Target, a TraR/DksA family transcriptional regulator from Desulfuromonadales: MENTIREKLRKRLLISREDLLAEVREQVSEAAELRDEGSADVADAGLTDDLREKLHLMSERQRERIFSIDAALEKLDAGTYGLCAECEEPIDVHRLEAWPEARLCVACKQEQEQREKARRGPGQGTL

Starting design, a 66-residue minibinder: SPFPLRNAPRLPYFFGYERWRNRLRWLQEELKAEPDPNSPRAELLRRYIEGTQRIMAEWLEFLRSL

Predicted structure:
Amino acid sequence: MENTIREKLRKRLLISREDLLAEVREQVSEAAELRDEGSADVADAGLTDDLREKLHLMSERQRERIFSIDAALEKLDAGTYGLCAECEEPIDVHRLEAWPEARLCVACKQEQEQREKARRGPGQGTL
Amino acid sequence: SPFPLRNAPRLPYFFGYERWRNRLRWLQEELKAEPDPNSPRAELLRRYIEGTQRIMAEWLEFLRSL
């Protein structure tokens, strides 16, 4: 993958991340209007119960989406971005331009969807 | 496969910080277990550790700002 395309996709991931975090901040702010003023100091080892409660306002889809964006950014920094997580073949650049946080090539994504359909269990969508 | 995220444990998470903390622990254990500290895999693990630490720091800052 060319460096120019990689940096374009990095920028799009950062913008998507910022948009999602702004959405979450707004949701938490709306929910926190009646919250008592308590200490929010967070030590390196953990989080306060107040911060944990605020995070329960994030949907599972928001958490999975932000995780997928951060995982893609981590791969960009590590030099492994654009490889399918299942077969390790390069993901088509057109797929990545459409969906920068994609983890699977088209073939492996289709196989995953067929497996999930056959099982009828709680699905974990991967990009 | 030399890509540690493929083999990383999948844990149920209710927010991103704990998920990344568990990934960091897994990466650090994989690096300790690597027999050659100069191997390409060891170098990749160090890059992932640095990236994960940065992500966790950003999460902490975001959470403190709420």
């Amino acid at each position: 993958m060319e460096n120019t395309i990689r940096e374009k996709l990095r920028k799009r991931l950062l913008i998507s991340r910022e948009d999602l975090l702004a959405e979450v901040r707004e949701q938490v702010s709306e929910a926190a209007e009646l919250r008592d003023e308590g200490s929010a100091d967070v030590a390196d080892a953990g989080l306060t119960d107040d911060l944990r409660e605020k995070l329960h306002l994030m949907s599972e889809r928001q958490r999975e989406r932000i995780f997928s964006i951060d995982a893609a950014l981590e791969k960009l920094d590590a030099g492994t971005y654009g490889l399918c997580a299942e077969c390790e073949e390069p993901i088509d650049v057109h797929r990545l331009e459409a969906w920068p946080e994609a983890r699977l090539c088209v073939a492996c994504k289709q196989e995953q969807e067929q497996r999930e359909k056959a099982r009828r269990g709680p699905g974990q969508g991967t990009l | 496969s030399p890509f540690p995220l493929r083999n990383a444990p999948r844990l149920p998470y209710f927010f991103g910080y704990e998920r990344w903390r568990n990934r960091l622990r897994w990466l650090q254990e994989e690096l300790k277990a690597e027999p050659d500290p100069n191997s390409p895999r060891a170098e990749l693990l160090r890059r992932y550790i640095e990236g994960t630490q940065r992500i966790m720091a950003e999460w902490l800052e975001f959470l403190r700002s709420l």

The starting site lay mostly on the target's helices. It ran from a largely nonpolar patch around Leu21, Val24 and Val28, past Ile66 and Phe67, to an acidic stretch carrying Asp70, Glu74 and Asp77. The binder met it with two helices and adjoining loops. All structures and outcomes here were predicted by computer, and none was checked by experiment. Each variant was compared with the template, the best design up to that point.

L66R changed the binder's terminal leucine, which rested against target Arg25, Val28 and Lys54 and made a backbone hydrogen bond to Lys54. The modelled interface deteriorated. The arginine only grazed Arg25 and Lys54, and binder Glu58 came close to the like charge of target Asp70. A positive side chain was probably ill suited to a spot flanked by two basic residues.

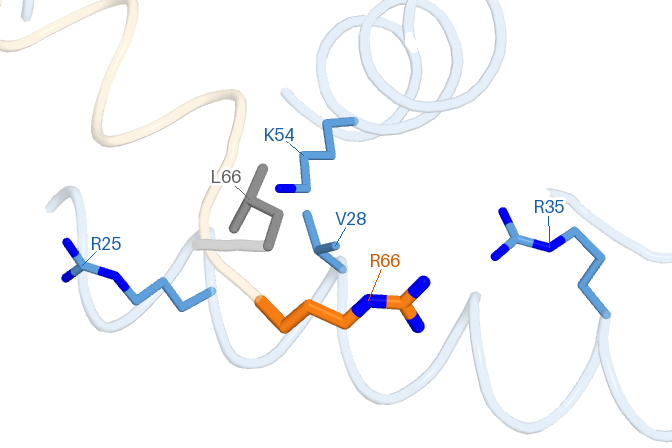
L66R beside target Arg25, Val28, Arg35 and Lys54, with the old side chain in gray, the new one in orange and target residues in blue. These views use one predicted model apiece and draw its polar contacts as dashes; the text follows the consensus of the predictions, so the two can differ.

P12Y replaced a binder loop proline that had no steady contact with the target. The variant scored level with the template and was not kept. The pose shifted and the tyrosine brushed target Leu55, apparently too lightly to matter.

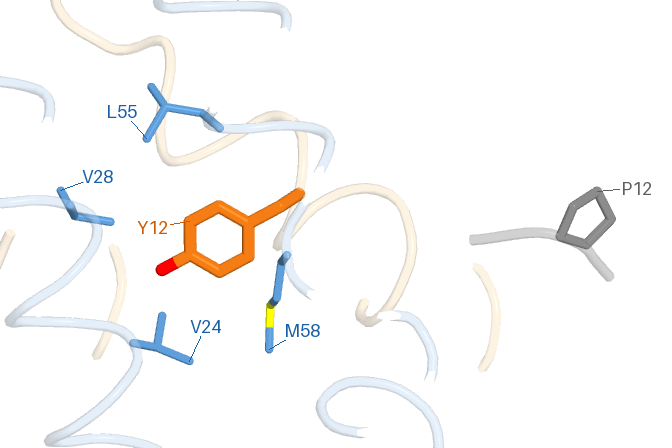
P12Y near target Val24, Val28, Leu55 and Met58, with the old binder laid onto the new pose.

W20I and L66W were made together. Binder Trp20, in the first helix, lay across target Phe67, Asp70, Ala71 and Glu74, while Leu66 sat against target Arg25, Val28 and Lys54. The pair was predicted to bind far worse, and no reliable complex emerged. Loss of the broad ring at 20 or crowding at 66 could each have been responsible.

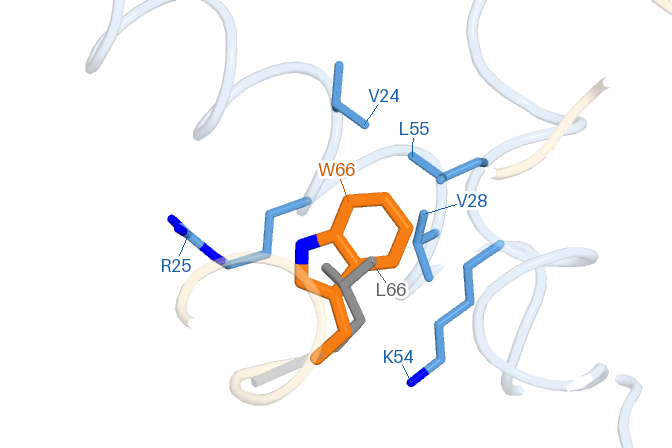
L66W with target Val24, Arg25, Val28, Lys54 and Leu55.

Y48F removed the hydroxyl from a tyrosine in the binder's second helix, which packed against target Glu74, Lys75 and Ala78 and hydrogen-bonded to Thr80. This scored below the template. Phenylalanine still touched all those residues, but the hydrogen bond was gone, the pose moved, and binder Leu66 lost its packing on target Lys54. The hydroxyl seemed to help hold the binder in register.

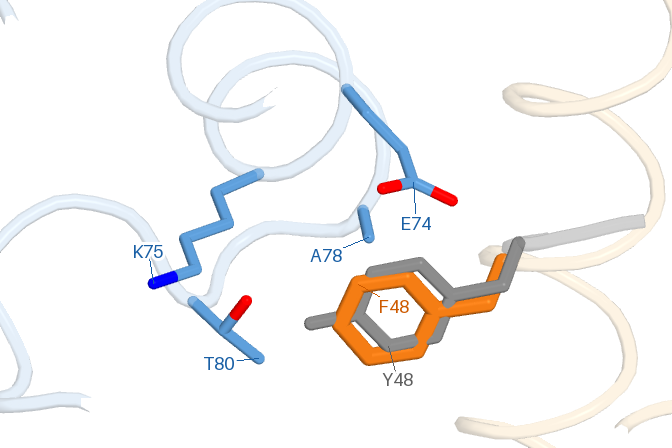
Y48F with target Glu74, Lys75, Ala78 and Thr80.

W20N and W59F altered binder Trp20, on the target surface from Phe67 to Glu74, and Trp59, which lay against target Met58 and Ile66 and hydrogen-bonded to Asp70. The modelled interface deteriorated sharply, leaving the binder's placement uncertain. Asparagine offers little nonpolar surface and phenylalanine lacks tryptophan's hydrogen-bond donor, but their effects could not be separated.

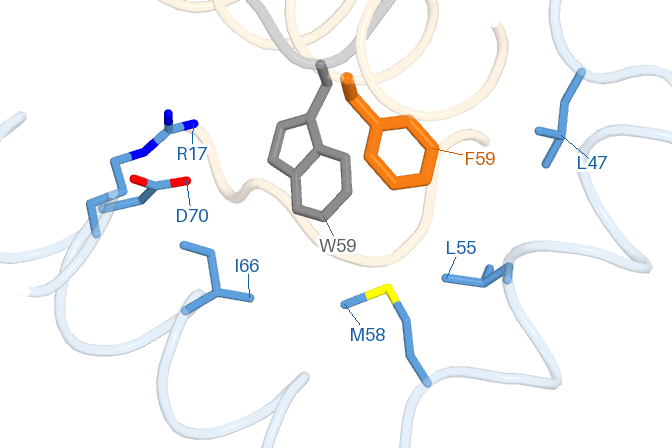
W59F with target Arg17, Leu47, Leu55, Met58, Ile66 and Asp70.

L66M returned to the binder leucine beside target Arg25, Val28 and Lys54. Predicted binding was essentially unchanged, so the template stayed. Methionine packed against the same residues, suggesting that an uncharged, nonpolar chain of about leucine's size was enough here.

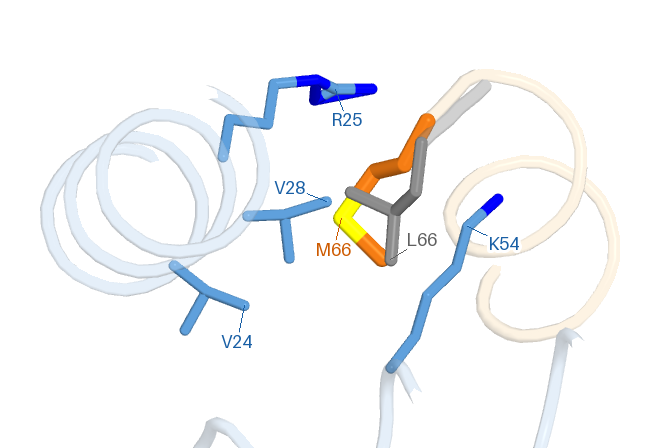
L66M with target Val24, Arg25, Val28 and Lys54.

R47Y changed a second-helix arginine that touched target Ala78 and hydrogen-bonded to its backbone. The variant scored far below the template and gave no dependable pose. A rigid ring probably could not reproduce the way arginine's long, flexible chain reached that backbone.

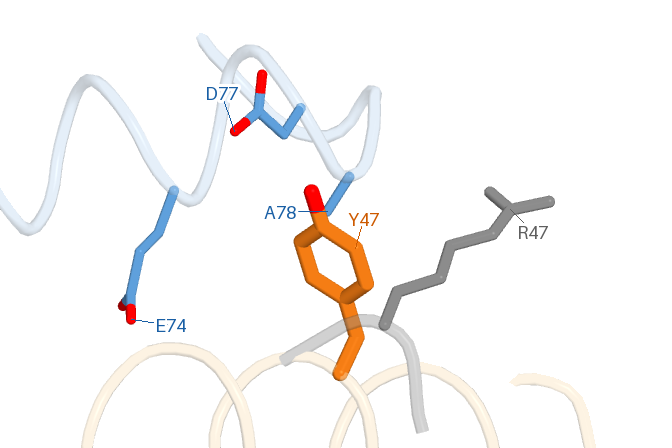
R47Y with target Glu74, Asp77 and Ala78.

F15I and E50A combined a change at binder Phe15, a loop residue lying on target Arg63, with one at Glu50, a second-helix residue without steady target contact. The modelled interface improved, and this variant became the template. Ile15 only skimmed target Leu55, and Ala50 made no steady contact. Binder Ile55 gained packing on target Glu74, while Leu66 lost its backbone bond to target Lys54. These contacts did not clearly explain the gain, and neither change could be credited alone.

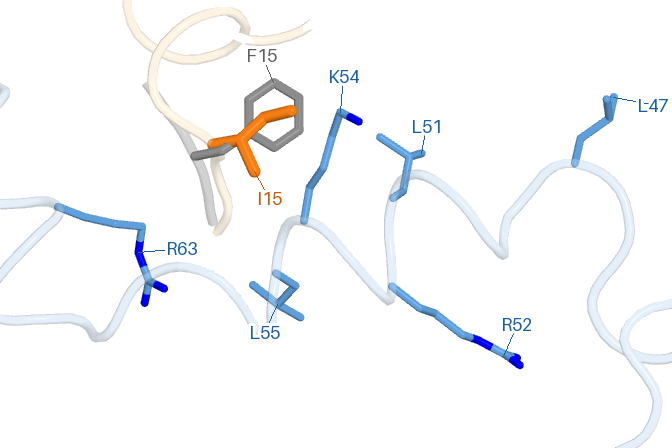
F15I with target Leu47, Leu51, Arg52, Lys54, Leu55 and Arg63.

P12Y was tried on the new template, where binder Pro12 still had no steady partner. This time the variant was predicted to bind worse. The pose shifted and the tyrosine found no lasting contact, so the contacts left the decline unexplained.

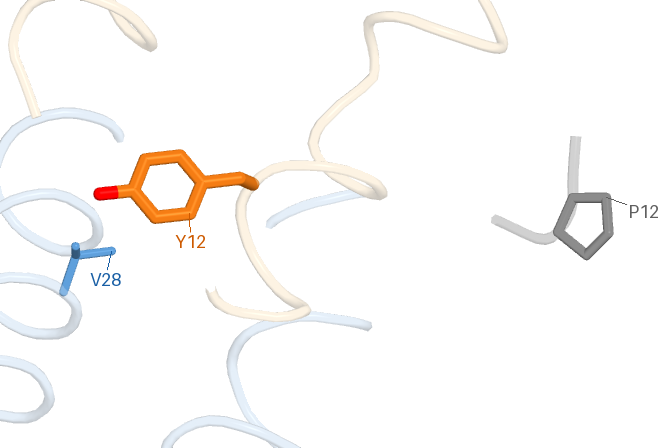
P12Y near target Val28, with the old binder laid onto the new pose.

R54Y and F62L both fell in the binder's second helix. Arg54 formed a salt bridge with target Asp77, and Phe62 covered target Leu21, Val24 and Arg25. Together they scored far below the template, with no trustworthy docking. The missing charge, the smaller nonpolar side chain or both may have been the cause.

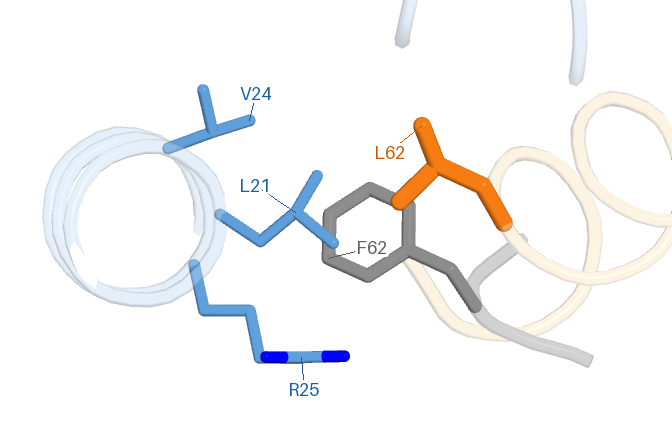
F62L with target Leu21, Val24 and Arg25.

E58F replaced a second-helix glutamate that formed a salt bridge with target Arg17. The modelled interface deteriorated. In a shifted pose, the phenylalanine lay against target Arg17 and Leu21, and binder Trp59 also reached Leu21. The added packing apparently did not repay the lost charge pair.

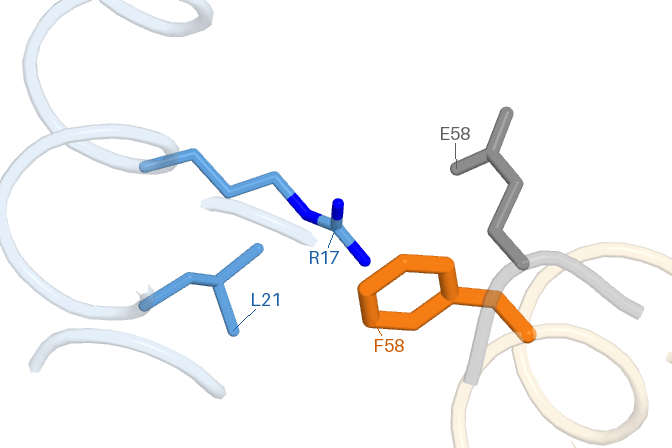
E58F with target Arg17 and Leu21.

Y48M revisited the binder tyrosine that packed on target Glu74, Lys75 and Ala78 and bonded to Thr80. Predicted binding was worse. Methionine made only glancing contact with Glu74 and Ala78, the pose moved, and binder Thr52 lost its hydrogen bond to target Glu74. A flexible chain seemed a poor substitute for the flat ring and its hydroxyl.

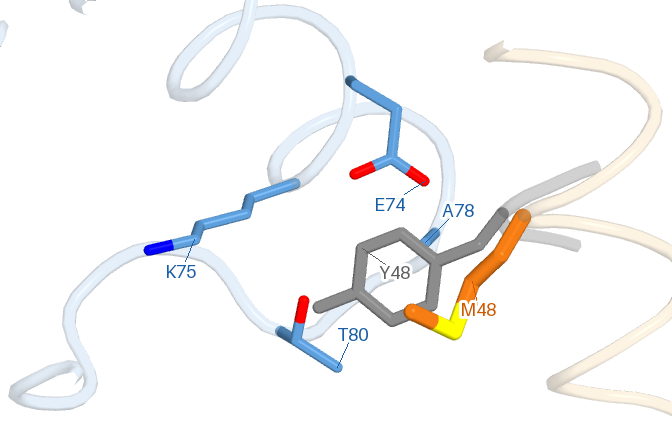
Y48M with target Glu74, Lys75, Ala78 and Thr80.

R19N and Y48K paired another change at that tyrosine with one at binder Arg19, a first-helix residue that formed a salt bridge with target Glu64 and lay against Phe67. The variant scored far below the template. Asn19 scarcely reached Phe67. Lys48 made a salt bridge with target Glu74, but the pose shifted, and binder Arg23 and Thr52 both lost their bonds to that glutamate. The lysine may have displaced these established partners, though R19N could have shared the blame.

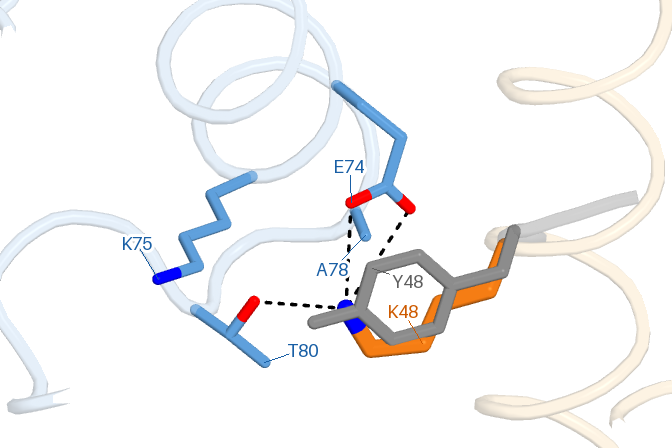
Y48K with target Glu74, Lys75, Ala78 and Thr80.

Y48I put a branched side chain in place of the binder ring spanning target Glu74, Lys75, Ala78 and Thr80. The modelled interface deteriorated greatly. Isoleucine touched only Glu74 and Ala78, and as the pose moved, binder Arg47 lost packing on Ala78 and Thr52 lost its bond to Glu74. New contacts from binder Ile15 to target Met58 and from binder Trp59 to target Leu21 did not compensate. Tyrosine's reach and hydroxyl probably kept its neighbors seated too.

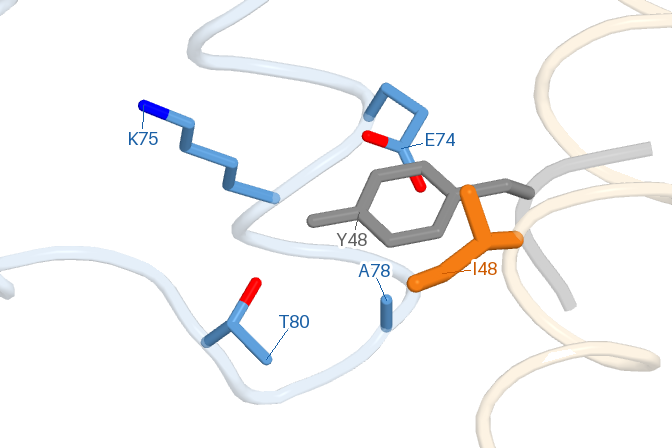
Y48I with target Glu74, Lys75, Ala78 and Thr80.

W59E changed the binder tryptophan that rested on target Met58 and Ile66 and hydrogen-bonded to Asp70. It was predicted to bind far worse, and no convincing complex formed. Glutamate would remove the nonpolar cover and put a negative charge where Asp70 had found a donor.

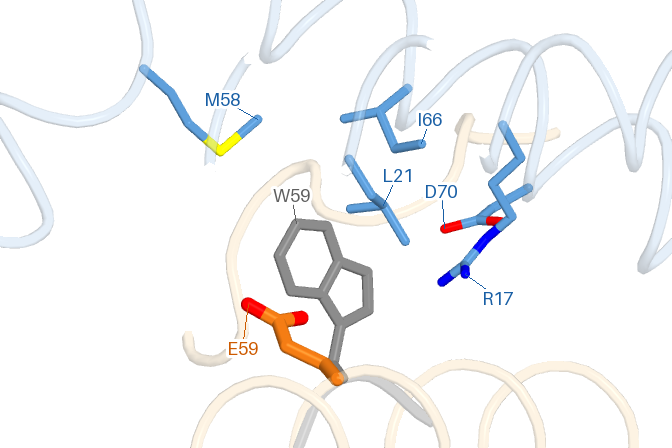
W59E near target Arg17, Leu21, Met58, Ile66 and Asp70, with the variant laid onto the template's pose.

R54Q neutralized the binder arginine paired with target Asp77. The variant scored far below the template and could not be placed reliably. Glutamine is polar but shorter and uncharged, so the salt bridge itself probably mattered. Its loss might also have sufficed to explain the earlier result for R54Y with F62L.

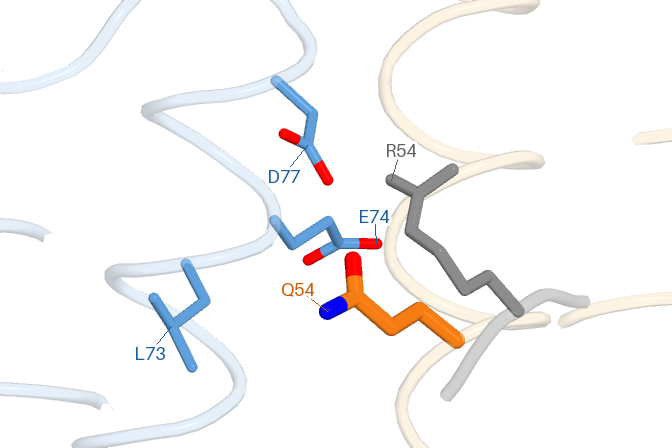
R54Q near target Leu73, Glu74 and Asp77, with the variant laid onto the template's pose.

L11D changed a binder loop leucine with no steady target contact. The modelled interface improved, and the change joined F15I and E50A in the template. The aspartate had no steady contact either, but the pose shifted. Binder Arg6 gained a hydrogen bond to the backbone of target Glu86, while binder Ile15 and Glu18 settled against target Leu55 and Leu47, respectively. The benefit was presumably indirect, perhaps through the way the loop lay.

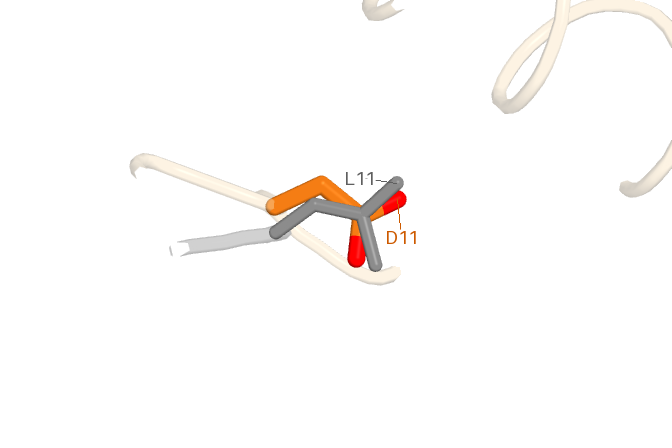
L11D, with no target residue close enough to be drawn.

E58F was repeated on this template, again replacing the binder's salt bridge to target Arg17. Predicted binding was far worse. The ring lay against target Arg17 and Leu21, and binder Leu66 gained packing on target Lys54. However, the shifted pose took binder Phe3 off target Leu83 and Glu88, and binder Glu18 off target Leu47. Trading the charge pair for a bulky ring seemed to disturb distant contacts as well.

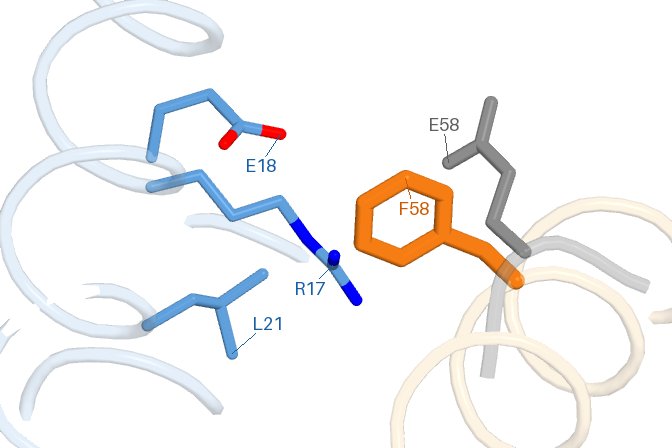
E58F with target Arg17, Glu18 and Leu21.

R19Y replaced the binder arginine that paired with target Glu64 and leaned on Phe67. The variant scored above the template and replaced it. Tyrosine kept the packing on Phe67 without the salt bridge, while binder Ser1 lost a hydrogen bond to target Glu88 and binder Phe3 left target Leu83 and Glu88. An aromatic ring may have suited Phe67 well enough to outweigh these losses.

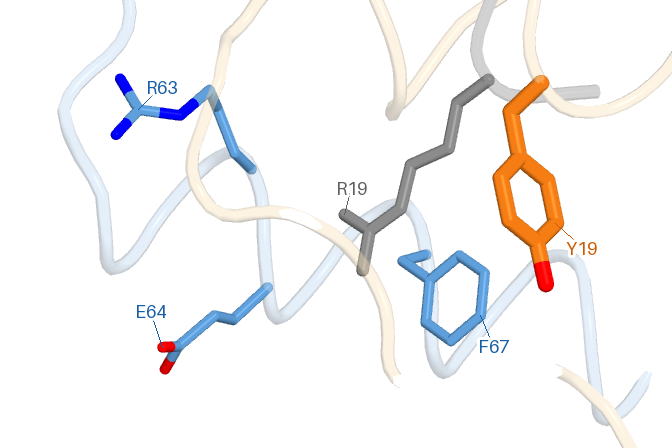
R19Y with target Arg63, Glu64 and Phe67.

The best design overall carried L11D, F15I, R19Y and E50A. Its interface was modelled with confidence, and it was predicted to bind far better than the starting design.

Final design: SPFPLRNAPRDPYFIGYEYWRNRLRWLQEELKAEPDPNSPRAELLRRYIAGTQRIMAEWLEFLRSL

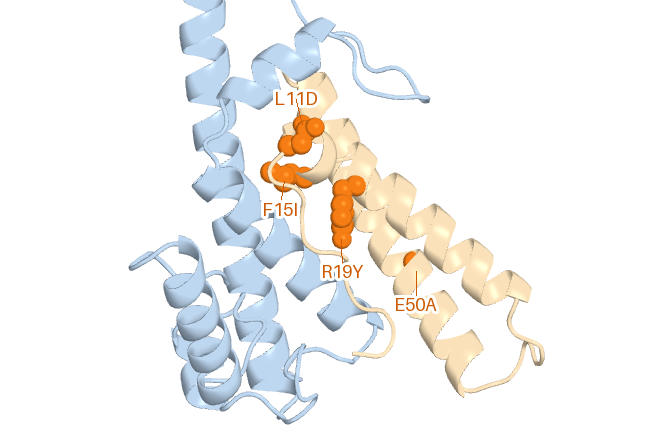
The whole final complex, with the target in pale blue, the binder in pale orange and the side chains that differ from the start as orange spheres.

The predictions favored a binder that met the target's acidic helix with large side chains able to donate hydrogen bonds. These were Trp59 at target Ile66 and Asp70, Arg54 at target Asp77, Arg47 at the backbone of target Ala78, and Tyr48 reaching target Thr80. Binder Arg23 and Thr52 secured target Glu74. Against target Phe67, tyrosine was preferred to arginine at binder position 19. Binder Trp20 beside it, and Phe62 on target Leu21 and Val24, supplied broad packing, although both were altered only in pairs. Binder position 66 accepted leucine or methionine, and the gains at 11, 15 and 50 had no clear direct explanation.

Within the binder, the predictions argued against a positive charge at 66, a neutral residue at 54, an acid at 59, tyrosine at 47 and every replacement tried for Tyr48. They also preferred glutamate to phenylalanine at 58, near target Arg17, where extra packing did not make up for a lost charge.